The binder covered a patch of the Laroyevirus minor capsid protein where a helix near the N-terminus lay beside a set of strands. The patch offered aromatic and aliphatic side chains for packing, along with several acidic groups and a lysine.

Target sequence: MEAEFLDLMTQSVTVKPKTGFNGYGMAVRGVDAAYPCHVSIKAGEAPARAGGVVTTTGTAWLAGHFPELDTADAAEVPGLGLTAIVAVQHVYDEAGPHHTVLYFGAA

Starting minibinder, 87 residues: SVRREIERLIPIVAKKLLKVKSPEAKSAFLELWDVFHQNAGISPSDVNRATGNEKIGRRILNEGARRIKSETGLRRFLRILRDLKNA

The predicted pose of the binder on its target:
Amino acid sequence: MEAEFLDLMTQSVTVKPKTGFNGYGMAVRGVDAAYPCHVSIKAGEAPARAGGVVTTTGTAWLAGHFPELDTADAAEVPGLGLTAIVAVQHVYDEAGPHHTVLYFGAA
Amino acid sequence: SVRREIERLIPIVAKKLLKVKSPEAKSAFLELWDVFHQNAGISPSDVNRATGNEKIGRRILNEGARRIKSETGLRRFLRILRDLKNA
Repeated sequence: MEAEFLDLMTQSVTVKPKTGFNGYGMAVRGVDAAYPCHVSIKAGEAPARAGGVVTTTGTAWLAGHFPELDTADAAEVPGLGLTAIVAVQHVYDEAGPHHTVLYFGAA
Repeated sequence: SVRREIERLIPIVAKKLLKVKSPEAKSAFLELWDVFHQNAGISPSDVNRATGNEKIGRRILNEGARRIKSETGLRRFLRILRDLKNA
């Protein structure tokens, strides 16, 4: 990992894992996990999980590759608070997995 | 016109990439990774080399301009270049 990349990763997001629904239809959350990252709070677009493009309100570039986040749907984000994760993308290079990107927006 | 404006900004932005310090510049640099990975097949390792050498940066930015084919991708790239210039 390049020093310039690590210098960017001065923030943290807390991902709120969802493990299912209870008998009342409410989300059941697992243990929160914190991820070092760089956060941008800015309107944008990202590839949607269902195809096409989704409008985003922010982005987090994570300091590593986290495939467990493919199903993540919520995070506590510096400057946004609790928000929906509307897309997850993994970036690769010649050495293999490089980092994960979270896109935030309206659910 | 979009491609012409991209070409005009590349020399300016190649210099700016040597000093990515402000939060706005850092965000725009990471967005460059995204658009290049998603639309040009350019790796983060190659984009990082642009921060060490202006001539390499010009080459990489020009390669991005050549590889991005979609109108949406070109408009994203242009916006990123403007953000890097202004940061």

No affinity was measured, and every structure and outcome here is a computed prediction.

At the start, binder helix 2 laid Lys26, Leu30 and Trp33 across a target surface that included Phe5, Leu8, His38 and Trp61, while its Glu31 paired with target Lys42. Binder helix 3 set Pro44 against target Val91, Asp93 and His98.

## Variant 1: positions 38 and 44

Mutating binder glutamine 38 to histidine and proline 44 to threonine was predicted to be harmless, with no real gain. His38 lost the glutamine's hydrogen bond to target Gln89. Thr44 gave up target Val91 but formed a hydrogen bond to target Asp93, so the changes may have cancelled. The starting design remained the running best.

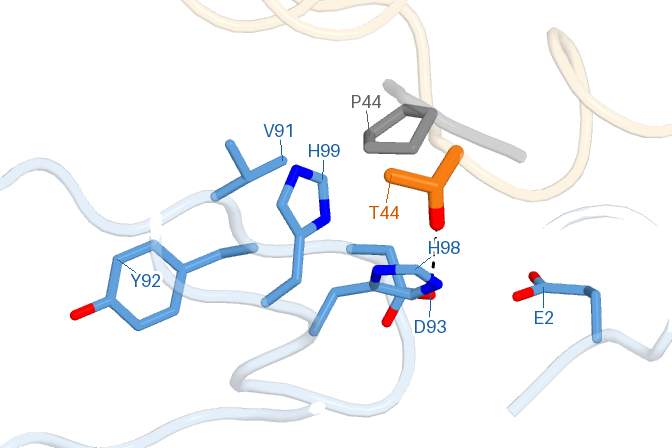
Binder proline 44 to threonine near target Val91, Asp93 and His98, with the old side chain gray, the new one orange and target residues blue. Dashes in these pictures mark polar contacts in a single prediction; only those that persist from model to model count as bonds in the text.

## Variant 2: positions 48 and 51

Asparagine 48 to methionine with threonine 51 to arginine was predicted to improve binding. On binder helix 3, Met48 rested on target Glu4, where the asparagine had met Glu2. Thr51 had only grazed target Glu4, whereas Arg51 hydrogen-bonded to its backbone and formed a salt bridge with target Asp7. A long cation plausibly suited this acidic helix, though either mutation could have contributed. This became the running best.

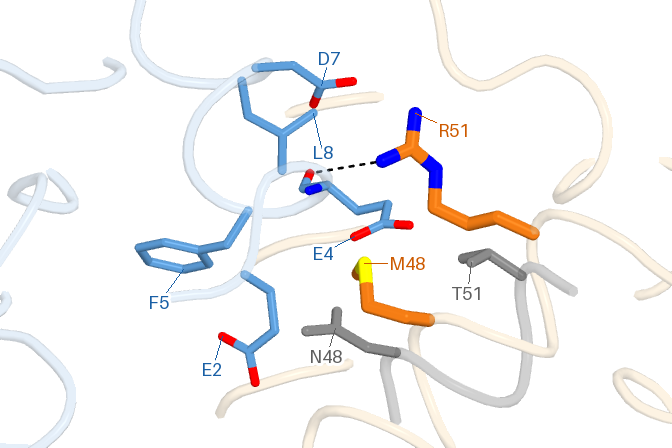
Binder asparagine 48 to methionine and threonine 51 to arginine, with target Glu2, Glu4 and Asp7.

## Variant 3: positions 38 and 52

With glutamine 38 to serine and glycine 52 to lysine, predicted affinity increased. Ser38 made no lasting contact, but the glutamine had by then been marginal. Lys52 formed a salt bridge with target Glu4, which glycine could not offer, and binder Ser45 gained hydrogen bonds to target Glu2 and Asp93. Better charge pairing was a likely contributor, and both mutations were carried forward.

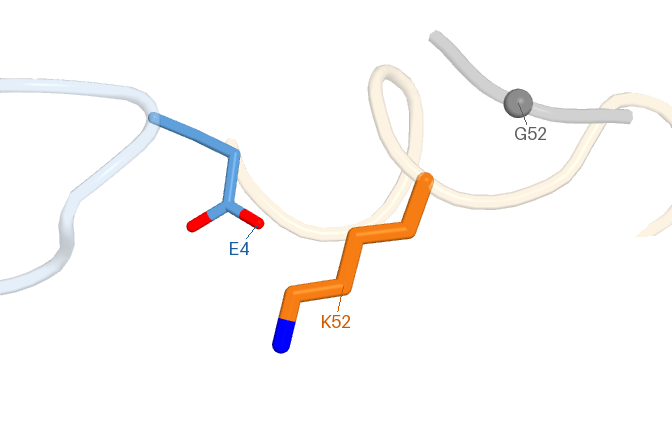
Binder glycine 52 to lysine, beside target Glu4.

## Variant 4: positions 45 and 51

Serine 45 to alanine with arginine 51 to methionine was predicted to be harmful. Lacking a hydroxyl, Ala45 lost the hydrogen bonds to target Glu2 and Asp93. Met51 was long but uncharged, and held neither target Asp7 nor the Glu4 backbone. Either polar loss could have mattered.

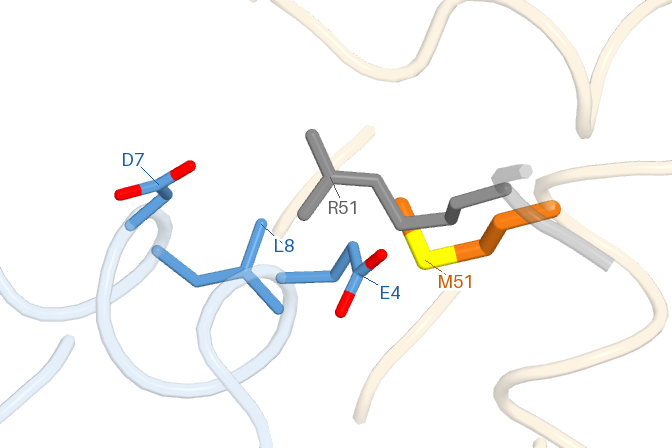
Binder arginine 51 to methionine, with target Glu4, Asp7 and Leu8.

## Variant 5: positions 30 and 31

Changing leucine 30 to valine and glutamate 31 to arginine made binding less likely, by the model. The shorter Val30 kept target Leu8, His38 and Trp61 but no longer reached Phe5 or Met9. Arg31 reversed the charge facing target Lys42, losing the salt bridge and finding no stable partner.

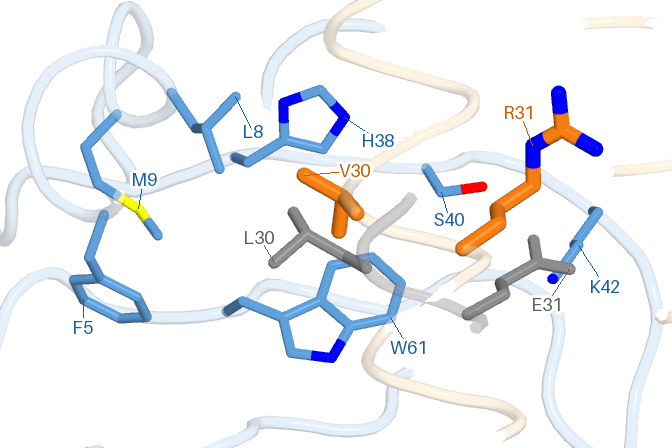
Binder leucine 30 to valine and glutamate 31 to arginine, with target Phe5, Met9, Lys42 and Trp61.

## Variant 6: positions 45 and 51

Serine 45 to lysine and arginine 51 to lysine together decreased predicted affinity. Lys45 lost the serine's hydrogen bonds. Lys51 still lay against target Glu4, but without the backbone hydrogen bond or the bridge to target Asp7. Positive charge alone seemed insufficient, perhaps because arginine's broad guanidinium group can engage several acceptors at once.

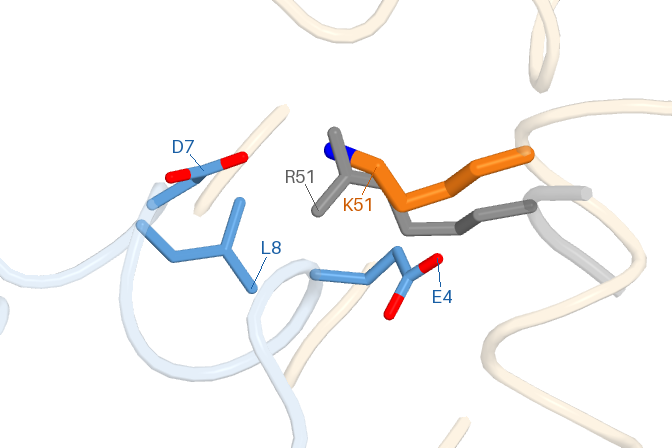
Binder arginine 51 to lysine, with target Glu4, Asp7 and Leu8.

## Variant 7: positions 51 and 83

Arginine 51 to valine with aspartate 83 to asparagine was predicted to impair binding. Val51 touched target Glu4 but could not replace the arginine's polar bonds. On binder helix 5, neutral Asn83 gave up a salt bridge to target Lys42. Binder Ser45 also lost its hydrogen bonds, so the cost could not be assigned to one site.

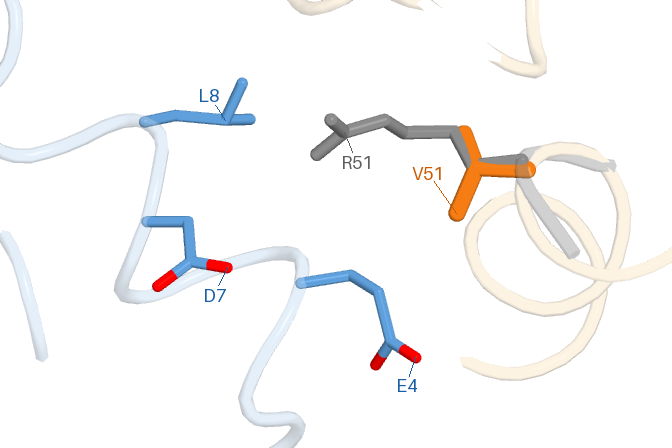
Binder arginine 51 to valine, with target Glu4, Asp7 and Leu8.

## Variant 8: positions 23 and 30

After mutation of proline 23 to leucine and leucine 30 to isoleucine, predicted affinity decreased sharply. Binder residue 23 only brushed target His38 in either form. Ile30, branched near the backbone like valine, lost target Phe5 and Met9, and binder Lys26 and Ser27 loosened their hold on target His38. Helix 2 may have seated differently, though the contacts did not fully explain so large a drop.

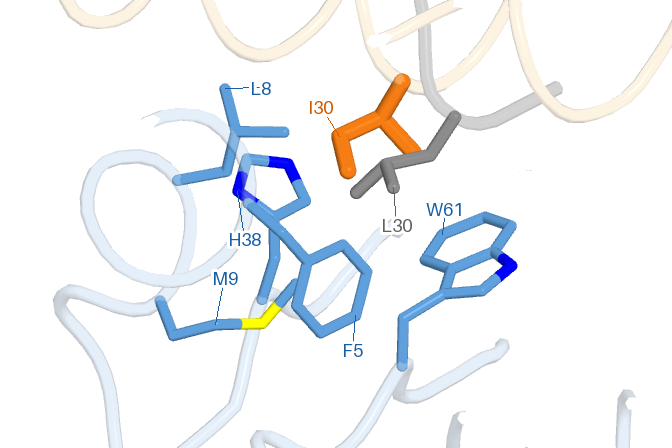
Binder leucine 30 to isoleucine, among target Phe5, Leu8, Met9, His38 and Trp61.

## Variant 9: positions 26 and 31

Lysine 26 to tyrosine with glutamate 31 to glycine was predicted to be very harmful. Tyr26 preserved the packing against target Leu8 and His38, but removed a positive charge near an acidic surface. Gly31 lost the bridge to target Lys42 and may have destabilized the binder helix. Binder Arg51 also lost its bridge to target Asp7.

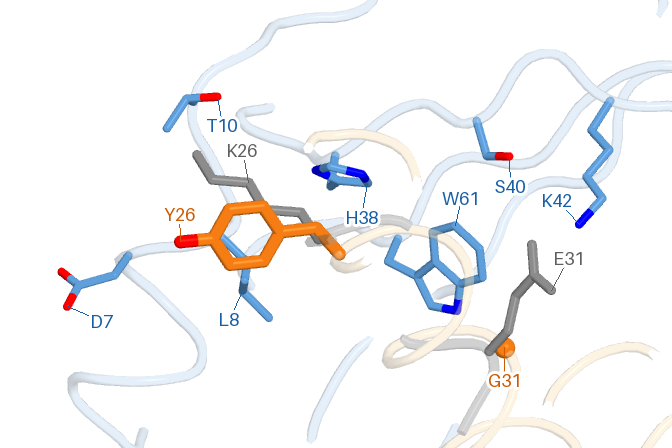
Binder lysine 26 to tyrosine and glutamate 31 to glycine, with target Leu8, His38 and Lys42.

## Variant 10: positions 26 and 52

The variant carrying lysine 26 to glutamine and lysine 52 to isoleucine was less likely to bind, by the model. Gln26 still lay against target Leu8 and His38. Ile52 lost the salt bridge to target Glu4, and binder Arg51 released that residue's backbone, suggesting a weaker grip on the acidic helix.

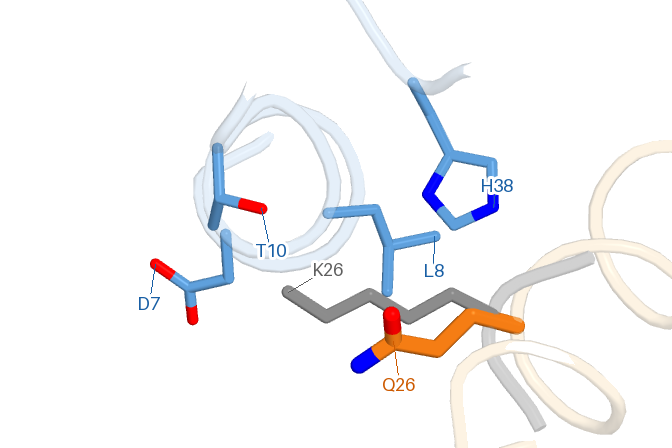
Binder lysine 26 to glutamine, with target Asp7, Leu8 and His38.

## Variant 11: positions 34 and 37

Aspartate 34 to threonine with histidine 37 to leucine was predicted to improve binding greatly. Thr34 kept a hydrogen bond to target Trp61, while Leu37 made no persistent contact where histidine had skimmed target Gln89 and Val91. Elsewhere, binder Lys26 gained a hydrogen bond to the target's Asp7 backbone, and binder Pro44 met target Tyr92.

The local contacts did not explain the size of the gain. Threonine may have avoided the cost of burying a charge beside an aromatic ring, and leucine may have steadied helix 2. Both were carried into the new running best.

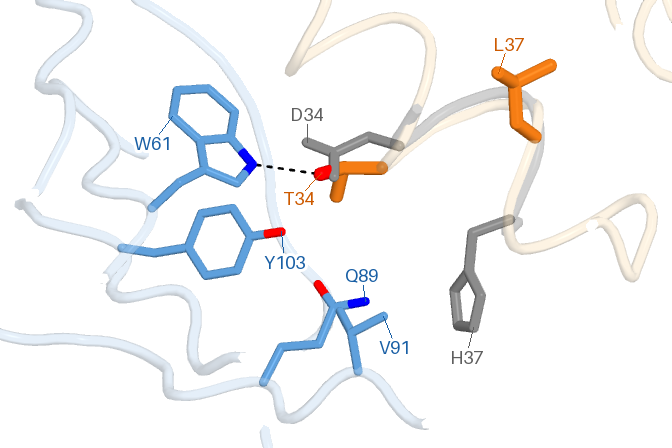
Binder aspartate 34 to threonine and histidine 37 to leucine, with target Trp61, Gln89, Val91 and Tyr103.

## Variant 12: positions 26 and 44

Lysine 26 to tyrosine and proline 44 to histidine made binding far less likely, by the model. Tyr26 retained its packing but lost the hydrogen bond to the target's Asp7 backbone. His44 stayed against target Asp93 and His98 but left Tyr92, so the compact proline may have fitted there better.

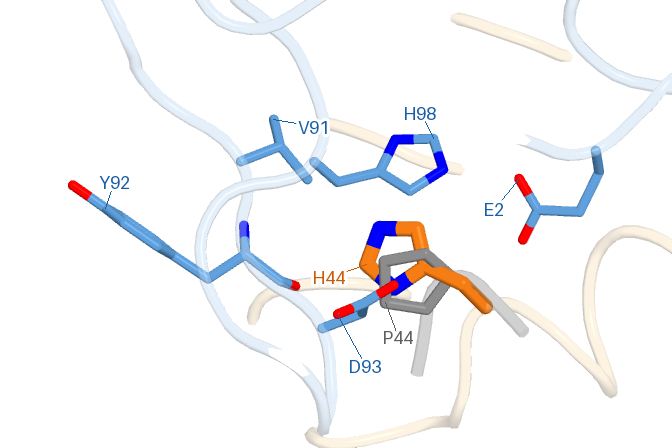
Binder proline 44 to histidine, with target Tyr92, Asp93 and His98.

## Variant 13: positions 43 and 51

With serine 43 to aspartate and arginine 51 to methionine, predicted affinity fell steeply. Asp43, in a binder loop, brought negative charge close to target Asp93 and Glu94. Met51 again lacked the polar bonds to target Glu4 and Asp7. Repulsion probably compounded lost attraction.

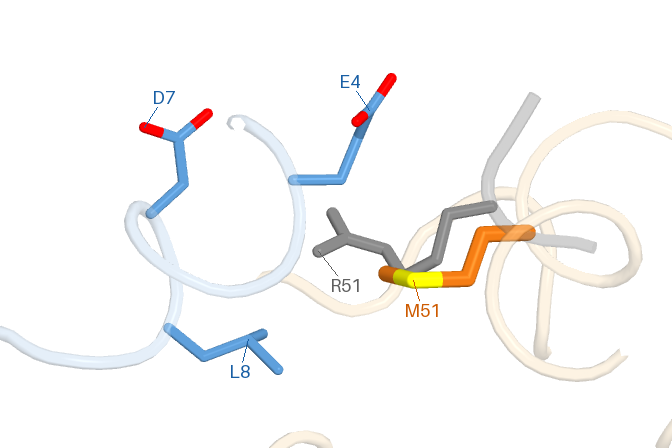
Binder arginine 51 to methionine, beside target Glu4, Asp7 and Leu8.

## Variant 14: positions 26 and 31

Lysine 26 to glutamate with glutamate 31 to aspartate was predicted to impair binding severely. Glu26 kept target Leu8 but lost His38 and the Asp7 backbone bond. Asp31 touched target Trp61 without bridging to Lys42, which suggested that this pairing depended on length as well as charge.

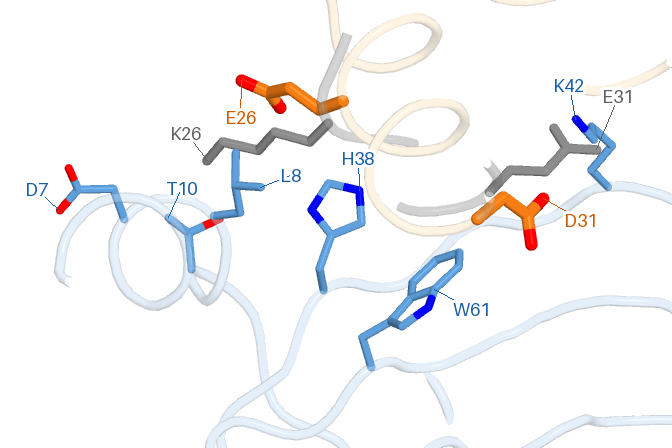
Binder lysine 26 to glutamate and glutamate 31 to aspartate, with target Asp7, His38 and Lys42.

## Variant 15: positions 27 and 30

Serine 27 to glutamate and leucine 30 to glycine were predicted to be strongly harmful together. The variant could not be placed reliably on the target, so its contacts were unknown. Ser27 had hydrogen-bonded to target His38, and Leu30 had nestled among target Leu8, His38 and Trp61. Crowding the first site and emptying the second may have undone the interface.

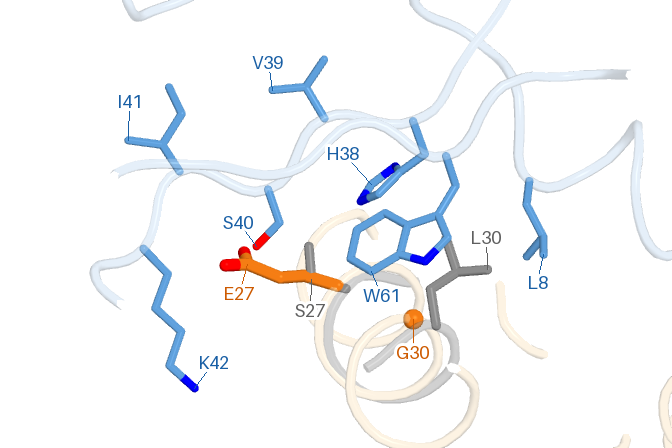
Binder serine 27 to glutamate and leucine 30 to glycine, overlaid on the earlier design's pose, near target Leu8, His38 and Trp61.

## Variant 16: positions 26 and 51

Lysine 26 to valine with arginine 51 to asparagine greatly decreased predicted affinity. Val26 still met target Leu8 and His38, but its side chain could not donate a hydrogen bond to the Asp7 backbone. Asn51, probably too short, made no sustained contact. Both positions thus lost their polar ties to the target helix.

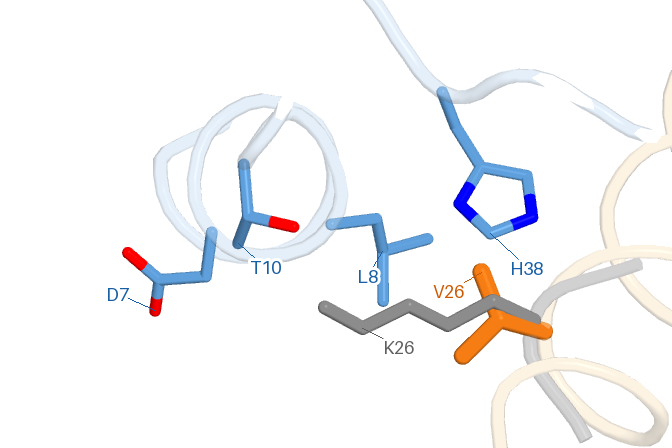
Binder lysine 26 to valine, with target Asp7, Leu8 and His38.

## The overall best and what the predictions favored

Variant 11 was the best overall, predicted to bind far better than the start. It carried Thr34, Leu37, Ser38, Met48, Arg51 and Lys52.

Final sequence: SVRREIERLIPIVAKKLLKVKSPEAKSAFLELWTVFLSNAGISPSDVMRARKNEKIGRRILNEGARRIKSETGLRRFLRILRDLKNA

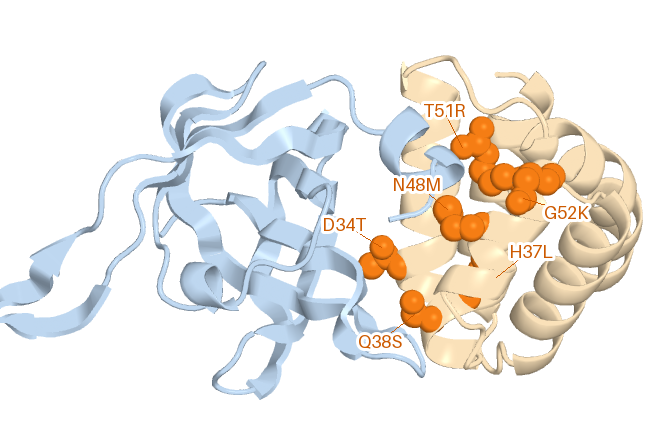
The final complex, with the target pale blue, the binder pale orange and side chains that differ from the start as orange spheres.

On binder helix 2, the predictions favored leucine at 30 against target Leu8, His38 and Trp61, flanked by polar partners: lysine at 26 for the target's Asp7 backbone, serine at 27 for its His38, glutamate at 31 for its Lys42, and threonine at 34 for its Trp61, accompanied by leucine at 37. Binder Trp33 covered target Phe5, His98 and His99, but was never varied.

On binder helix 3, they favored proline at 44 and serine at 45 beside target Asp93, methionine at 48 over the target's N-terminal segment, and arginine at 51 and lysine at 52 for target Asp7 and Glu4.

Because mutations came in pairs, these individual preferences remained inferences. The predictions argued against smaller or beta-branched residues at binder position 30, acids at 26 or 43, and replacing Lys26, Glu31 or Arg51. At the last two, even a substitute of the same charge lost the modelled salt bridge.